# Mutating a minibinder against the HTH CENPB-type domain of Tigger transposable element-derived protein 2

The target is the HTH CENPB-type domain of human Tigger transposable element-derived protein 2.

Target sequence: KRKSMKSSTYEELDRVMIEWFNQQKTDGIPVSGTICAKQAKFFFDALGMEGDFNASSGWLTRFKQRHGIPKAA

Starting binder sequence: MKRIFRFSLKDTEELIELGKKLIGEDVEKVQVFEVEKRYLIEFTTKDVIVILLSDGNVRVFDKNRRLIKKMKFRARRESDGTIVLEELD

The two are predicted to dock like this:
């Protein structure tokens, strides 16, 4: 059964990424899928999250989809 | 001598001063992210990006986002919301 602890960890990353994304929009800075992936990895590391971050992860894919971020061709 | 810093997440001027004292350079940008009961403060200077976490961990990254230094402080939040960071021995 899924544990809330695992969900909470990506919840923190999700919240930070949303705040970052909104700032980029406010500043008129376009966000590509590559930029999004790099930023997510950065915040993953900055938050001290355990495990491997993968740019093709389901979470990252869903994040890009939720915010209309273009997928790499 | 141990350094002690006091600041509020809501006071941008205090955050800029904290970053300057912590990093030793002028802070060009500060951004606060609050997630549940935790926070992340990002300081950007001309040379580095510094991340301060609510648990007192500080991570310094270069402009290519490569981790170059880690520091740890003891962090607590007082009842009025003031955050206190203390250098460890």
């Amino acid at each position: 059964k899924r544990k809330s602890m695992k969900s909470s960890t990506y919840e923190e990353l999700d919240r930070v990424m949303i705040e970052w994304f909104n700032q980029q929009k406010t500043d008129g800075i376009p966000v590509s899928g590559t930029i999004c992936a790099k930023q997510a990895k950065f915040f993953f590391d900055a938050l001290g999250m355990e495990g491997d971050f993968n740019a093709s992860s389901g979470w990252l894919t869903r994040f890009k989809q939720r915010h209309g971020i273009p997928k790499a061709a | 001598m141990k350094r002690i810093f006091r600041f509020s997440l809501k006071d941008t001027e205090e955050l800029i001063e904290l970053g300057k004292k912590l990093i030793g350079e002028d802070v060009e940008k500060v951004q606060v992210f609050e997630v549940e009961k935790r926070y992340l403060i990002e300081f950007t200077t001309k040379d580095v990006i510094v991340i301060l976490l609510s648990d007192g961990n500080v991570r310094v990254f270069d402009k290519n986002r490569r981790l170059i230094k880690k520091m740890k402080f003891r962090a607590r939040r007082e009842s009025d919301g003031t955050i206190v960071l203390e250098e460890l021995d």

All structures and binding outcomes here are computed by a model, and none is measured experimentally.

## E42->M/V50->L

The variant E42->M/V50->L ranks about level with the starting design, which remains the parent sequence. Binder E42, on strand 3, only grazes target F42 and F43. Methionine settles against target F42, but this hydrophobic contact brings no evident gain. Neither side chain at binder position 50 steadily touches the target.

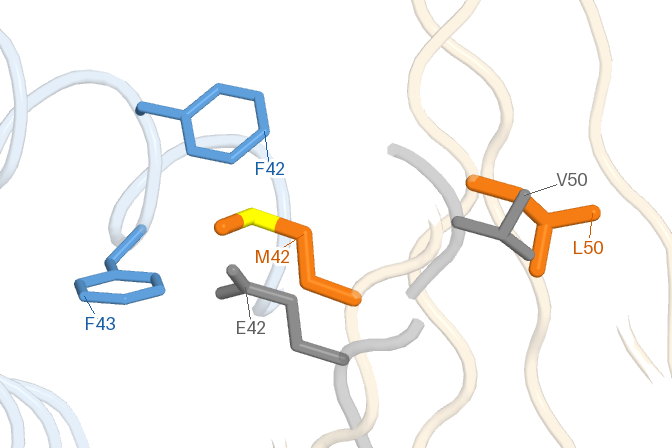
E42->M/V50->L, with old side chains in gray, new ones in orange and target F42 and F43 in blue. Only one of the repeated predictions is pictured each time, with dashes for its possible hydrogen bonds; a bond that most other predictions lack is treated as absent in the text.

## L53->A

L53->A is predicted to be tolerated, without benefit, and is not kept. On strand 4, the leucine rests against target L47, whereas alanine just reaches target A46. Other changes may offset one another: binder Q31 gains a hydrogen bond to target Q23, while binder R38 loses its salt bridge with target E12.

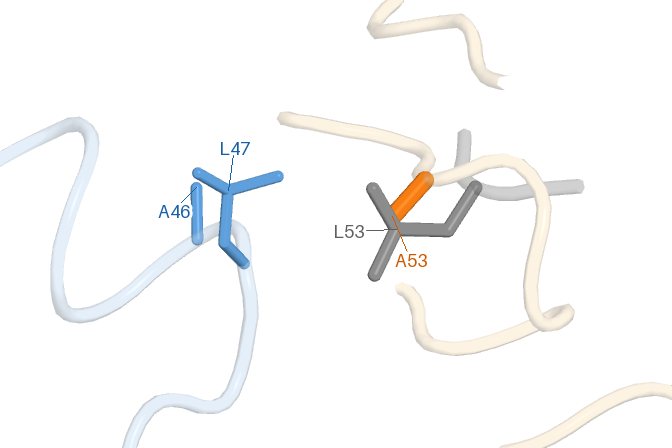
L53->A beside target A46 and L47.

## I49->L/R65->Y

I49->L/R65->Y is a poorer predicted binder than the parent sequence. Binder I49 on strand 4 and R65 in a loop both lie against target F42. The variant cannot be placed reliably on the target, so its contacts offer no explanation, and either mutation could be responsible.

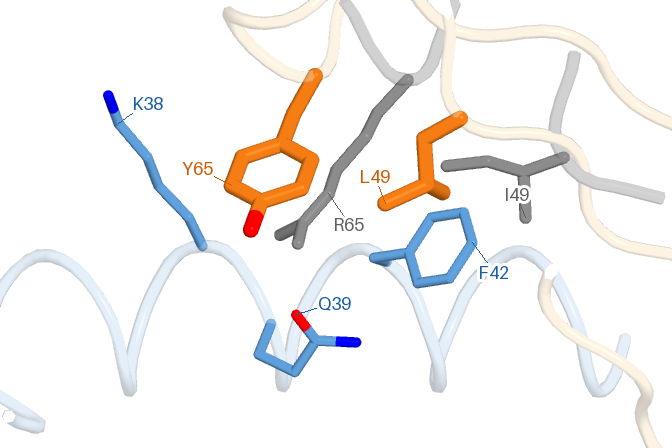
I49->L/R65->Y with target K38, Q39 and F42.

## K29->D/R65->H

K29->D/R65->H slightly underperforms in silico and is dropped. Binder K29, on strand 2, has no stable target contact, while R65 leans on target F42. Both mutations reduce positive charge, but the variant's binding geometry is too uncertain to reveal a cause.

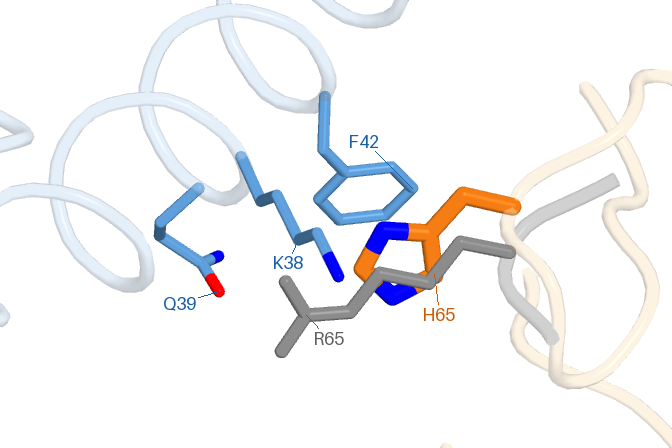
R65->H with target K38, Q39 and F42.

## I51->V

I51->V ranks better and becomes the parent sequence. This strand 4 position sits against target F42 and A46 both before and after. Valine keeps the beta branching that suits a strand and is one carbon smaller. It may fit more comfortably, though the unchanged contacts do not explain the gain.

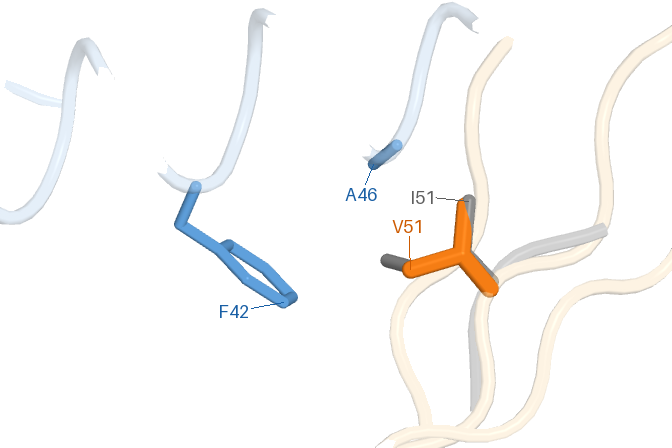
I51->V beside target F42 and A46.

## L40->V/R59->S

The pair L40->V/R59->S is predicted to be damaging. In the parent sequence, L40 on strand 3 meets target F43 and L47, and R59 on strand 5 hydrogen-bonds to the backbone of target A46. Shorter side chains plausibly fall short of these partners, but there is no dependable model of the complex to confirm it.

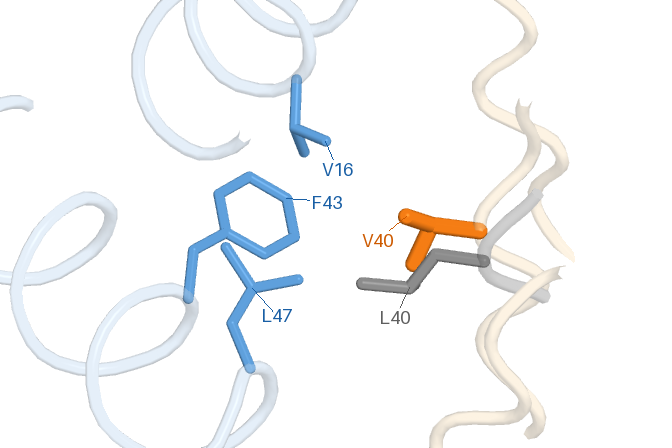
L40->V with target V16, F43 and L47.

## E28->D/F61->Y

With E28->D/F61->Y, the design is less likely to bind, by the model, and the parent sequence stands. Binder E28 makes no lasting target contact, whereas F61 on strand 5 lies against target F42, D45 and A46. Tyrosine's hydroxyl may be hard to accommodate there, although the variant's placement is uncertain and neither mutation is tested alone.

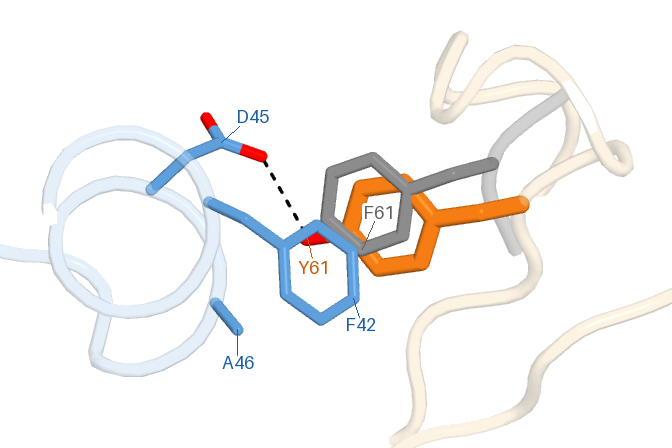
F61->Y with target F42, D45 and A46.

## E34->K/V35->L

E34->K/V35->L is a far better predicted binder, and both mutations are carried forward. Binder loop residue V35 touches target R15, while the longer leucine reaches target E12 and V16. On strand 2, binder E34 brushes target E19, and lysine brushes both target R15 and E19.

Replacing a negative charge with a positive one near target E19 may help, as may leucine's hydrophobic reach, but their contributions cannot be separated. The gain comes despite a lost salt bridge between binder E36 and target R15.

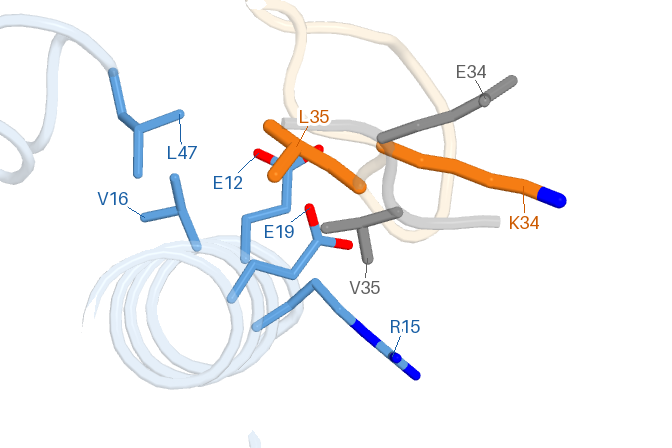
E34->K/V35->L with target E12, R15, V16, E19 and L47.

## E42->R/R65->H

E42->R/R65->H outperforms the parent sequence in silico and replaces it. Binder E42 rests on target F42 in the parent. Arginine keeps that contact, extends to target F43 and hydrogen-bonds to target Q39, as suits a long chain with a polar tip. At binder position 65, histidine gives up arginine's hydrogen bond to target Q39 but lies against target K38 and F42. The backbone of binder V32 also gains a hydrogen bond to target Q23.

R65->H also appears in the slightly poorer variant with K29->D, a reminder that a pair's outcome is no verdict on either member.

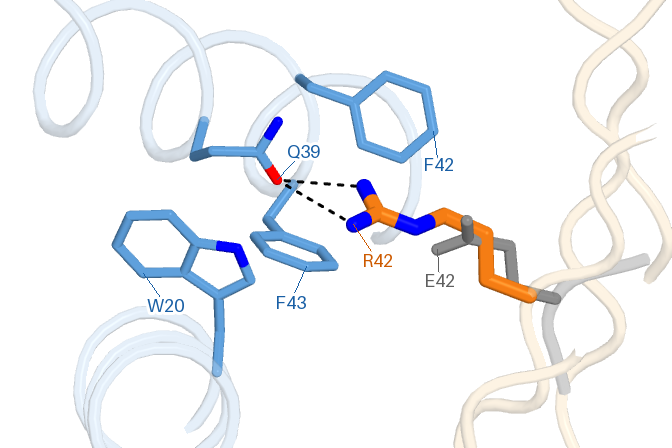
E42->R with target W20, Q39, F42 and F43.

## E25->L/Q31->E

E25->L/Q31->E leaves the ranking essentially unchanged and is not adopted. Binder loop position 25 has no consistent target contact in either form. On strand 2, Q31 skims target Q23, and glutamate skims target W20, Q23 and Q24. Such marginal contacts probably contribute little.

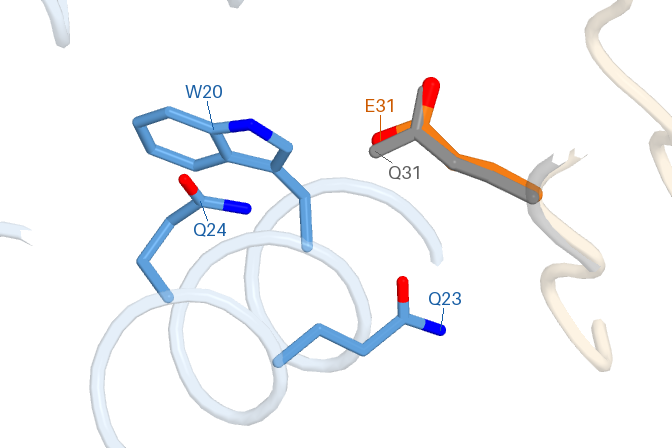
Q31->E with target W20, Q23 and Q24.

## K34->H/L53->V

K34->H/L53->V ranks worse than the parent sequence. The backbone hydrogen bond at binder position 34 moves from target R15 to E19, and binder V32 and F33 both lose their hold on target Q23. Binder position 53 goes from grazing target A46 and L47 to grazing only A46. Since alanine is tolerated there in an earlier parent, losing the lysine is the likelier cause, though this is an inference.

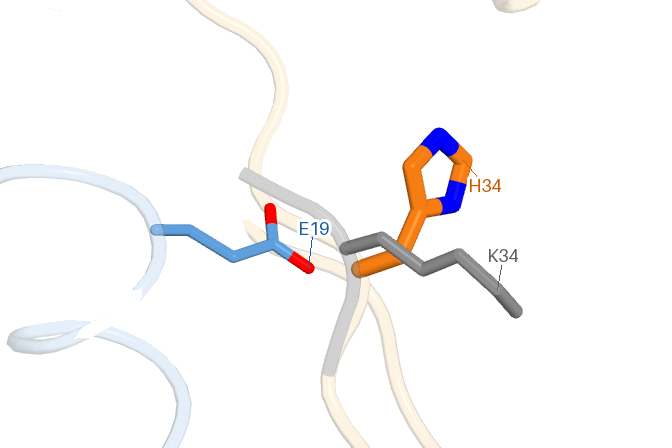
K34->H beside target E19.

## R38->G/H65->N

By the model, R38->G/H65->N is about as likely to bind as the parent sequence, which is retained. Glycine removes the binder loop's salt bridge with target E12, and asparagine keeps contact with target F42 but not K38. The lost contacts may be dispensable, or offset as binder K34 settles against target E19 and binder L53 against target L47.

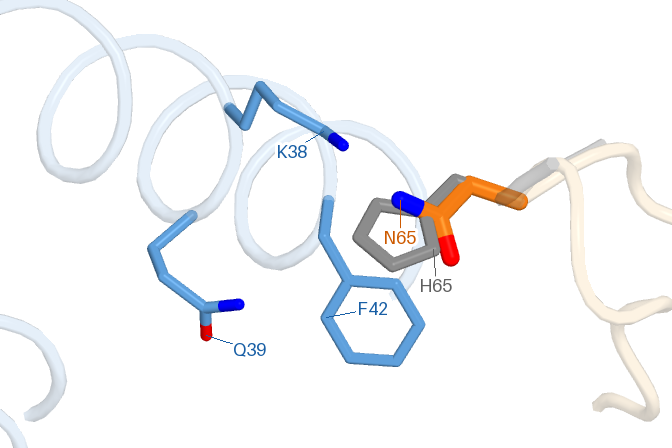
H65->N with target K38, Q39 and F42.

## K21->E/L35->T

K21->E/L35->T performs much like the parent sequence in silico and is not carried forward. Binder position 21, on helix 1, makes no steady target contact either way. Binder L35 lies against target E12, R15 and V16. Threonine loses V16 but adds a hydrogen bond to E12, suggesting that a polar interaction can stand in for some hydrophobic contact. New contacts from binder R38 and L40 to target L47 may also compensate.

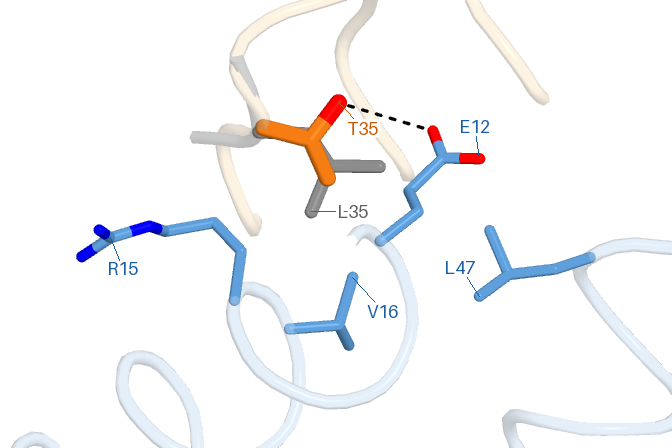
L35->T with target E12, R15, V16 and L47.

## K34->Q/L35->V

K34->Q/L35->V is a far poorer predicted binder and is discarded. Binder position 34 loses its positive charge and its backbone hydrogen bond to target R15, leaving a faint contact with target E19. Valine keeps target R15 and V16 but misses E12, which both leucine and threonine reach. Binder F33 also loses target V16, and binder R42 loses target F43. Either mutation, or both, may unsettle the wider interface.

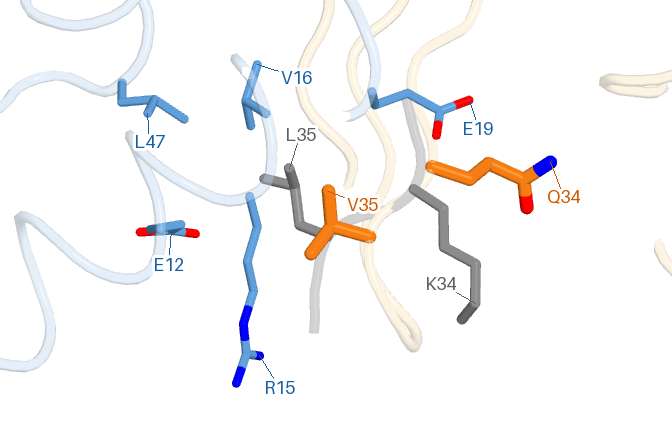
K34->Q/L35->V with target E12, R15, V16, E19 and L47.

## The final design: E34->K/V35->L/E42->R/I51->V/R65->H

The best design carries these five mutations and ranks far better than the start. Its interface is predicted with moderate confidence.

Final binder sequence: MKRIFRFSLKDTEELIELGKKLIGEDVEKVQVFKLEKRYLIRFTTKDVIVVLLSDGNVRVFDKNHRLIKKMKFRARRESDGTIVLEELD

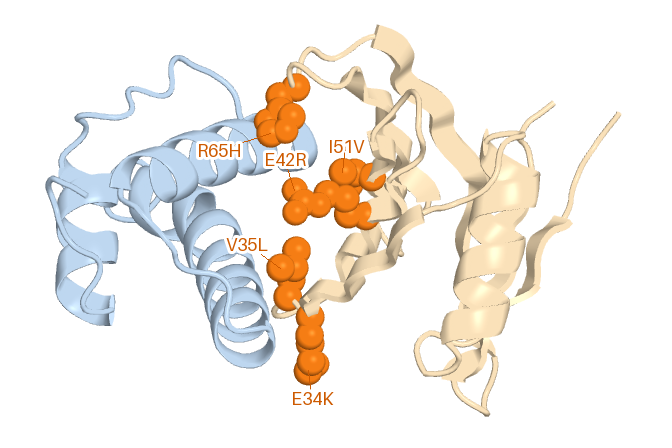
The final complex, with the target in pale blue, the binder in pale orange and side chains that differ from the start as orange spheres.

## What the predictions favor

The predictions favor a sheet that presents hydrophobic side chains to the target's helices. Binder F33 spans target V16, E19, W20, Q23 and F43, while binder L40, I49, V51 and F61 cover target F42, F43 and A46. Valine is preferred to isoleucine at position 51, the only gain traced to a single mutation. Around this patch, long polar side chains supply hydrogen bonds, from binder R42 to target Q39 and from binder R59 to the backbone of target A46.

Near target E12 and E19, the favored binder combination is lysine at 34 with a residue at 35 that reaches E12, either leucine or threonine. Binder positions 38 and 53 appear more forgiving, and 65 accepts histidine or asparagine.

The changes to avoid are known only from paired mutations: replacing binder K34 with histidine or glutamine, especially glutamine alongside valine at 35, shortening L40 and R59 together, and introducing tyrosine through E28->D/F61->Y or I49->L/R65->Y.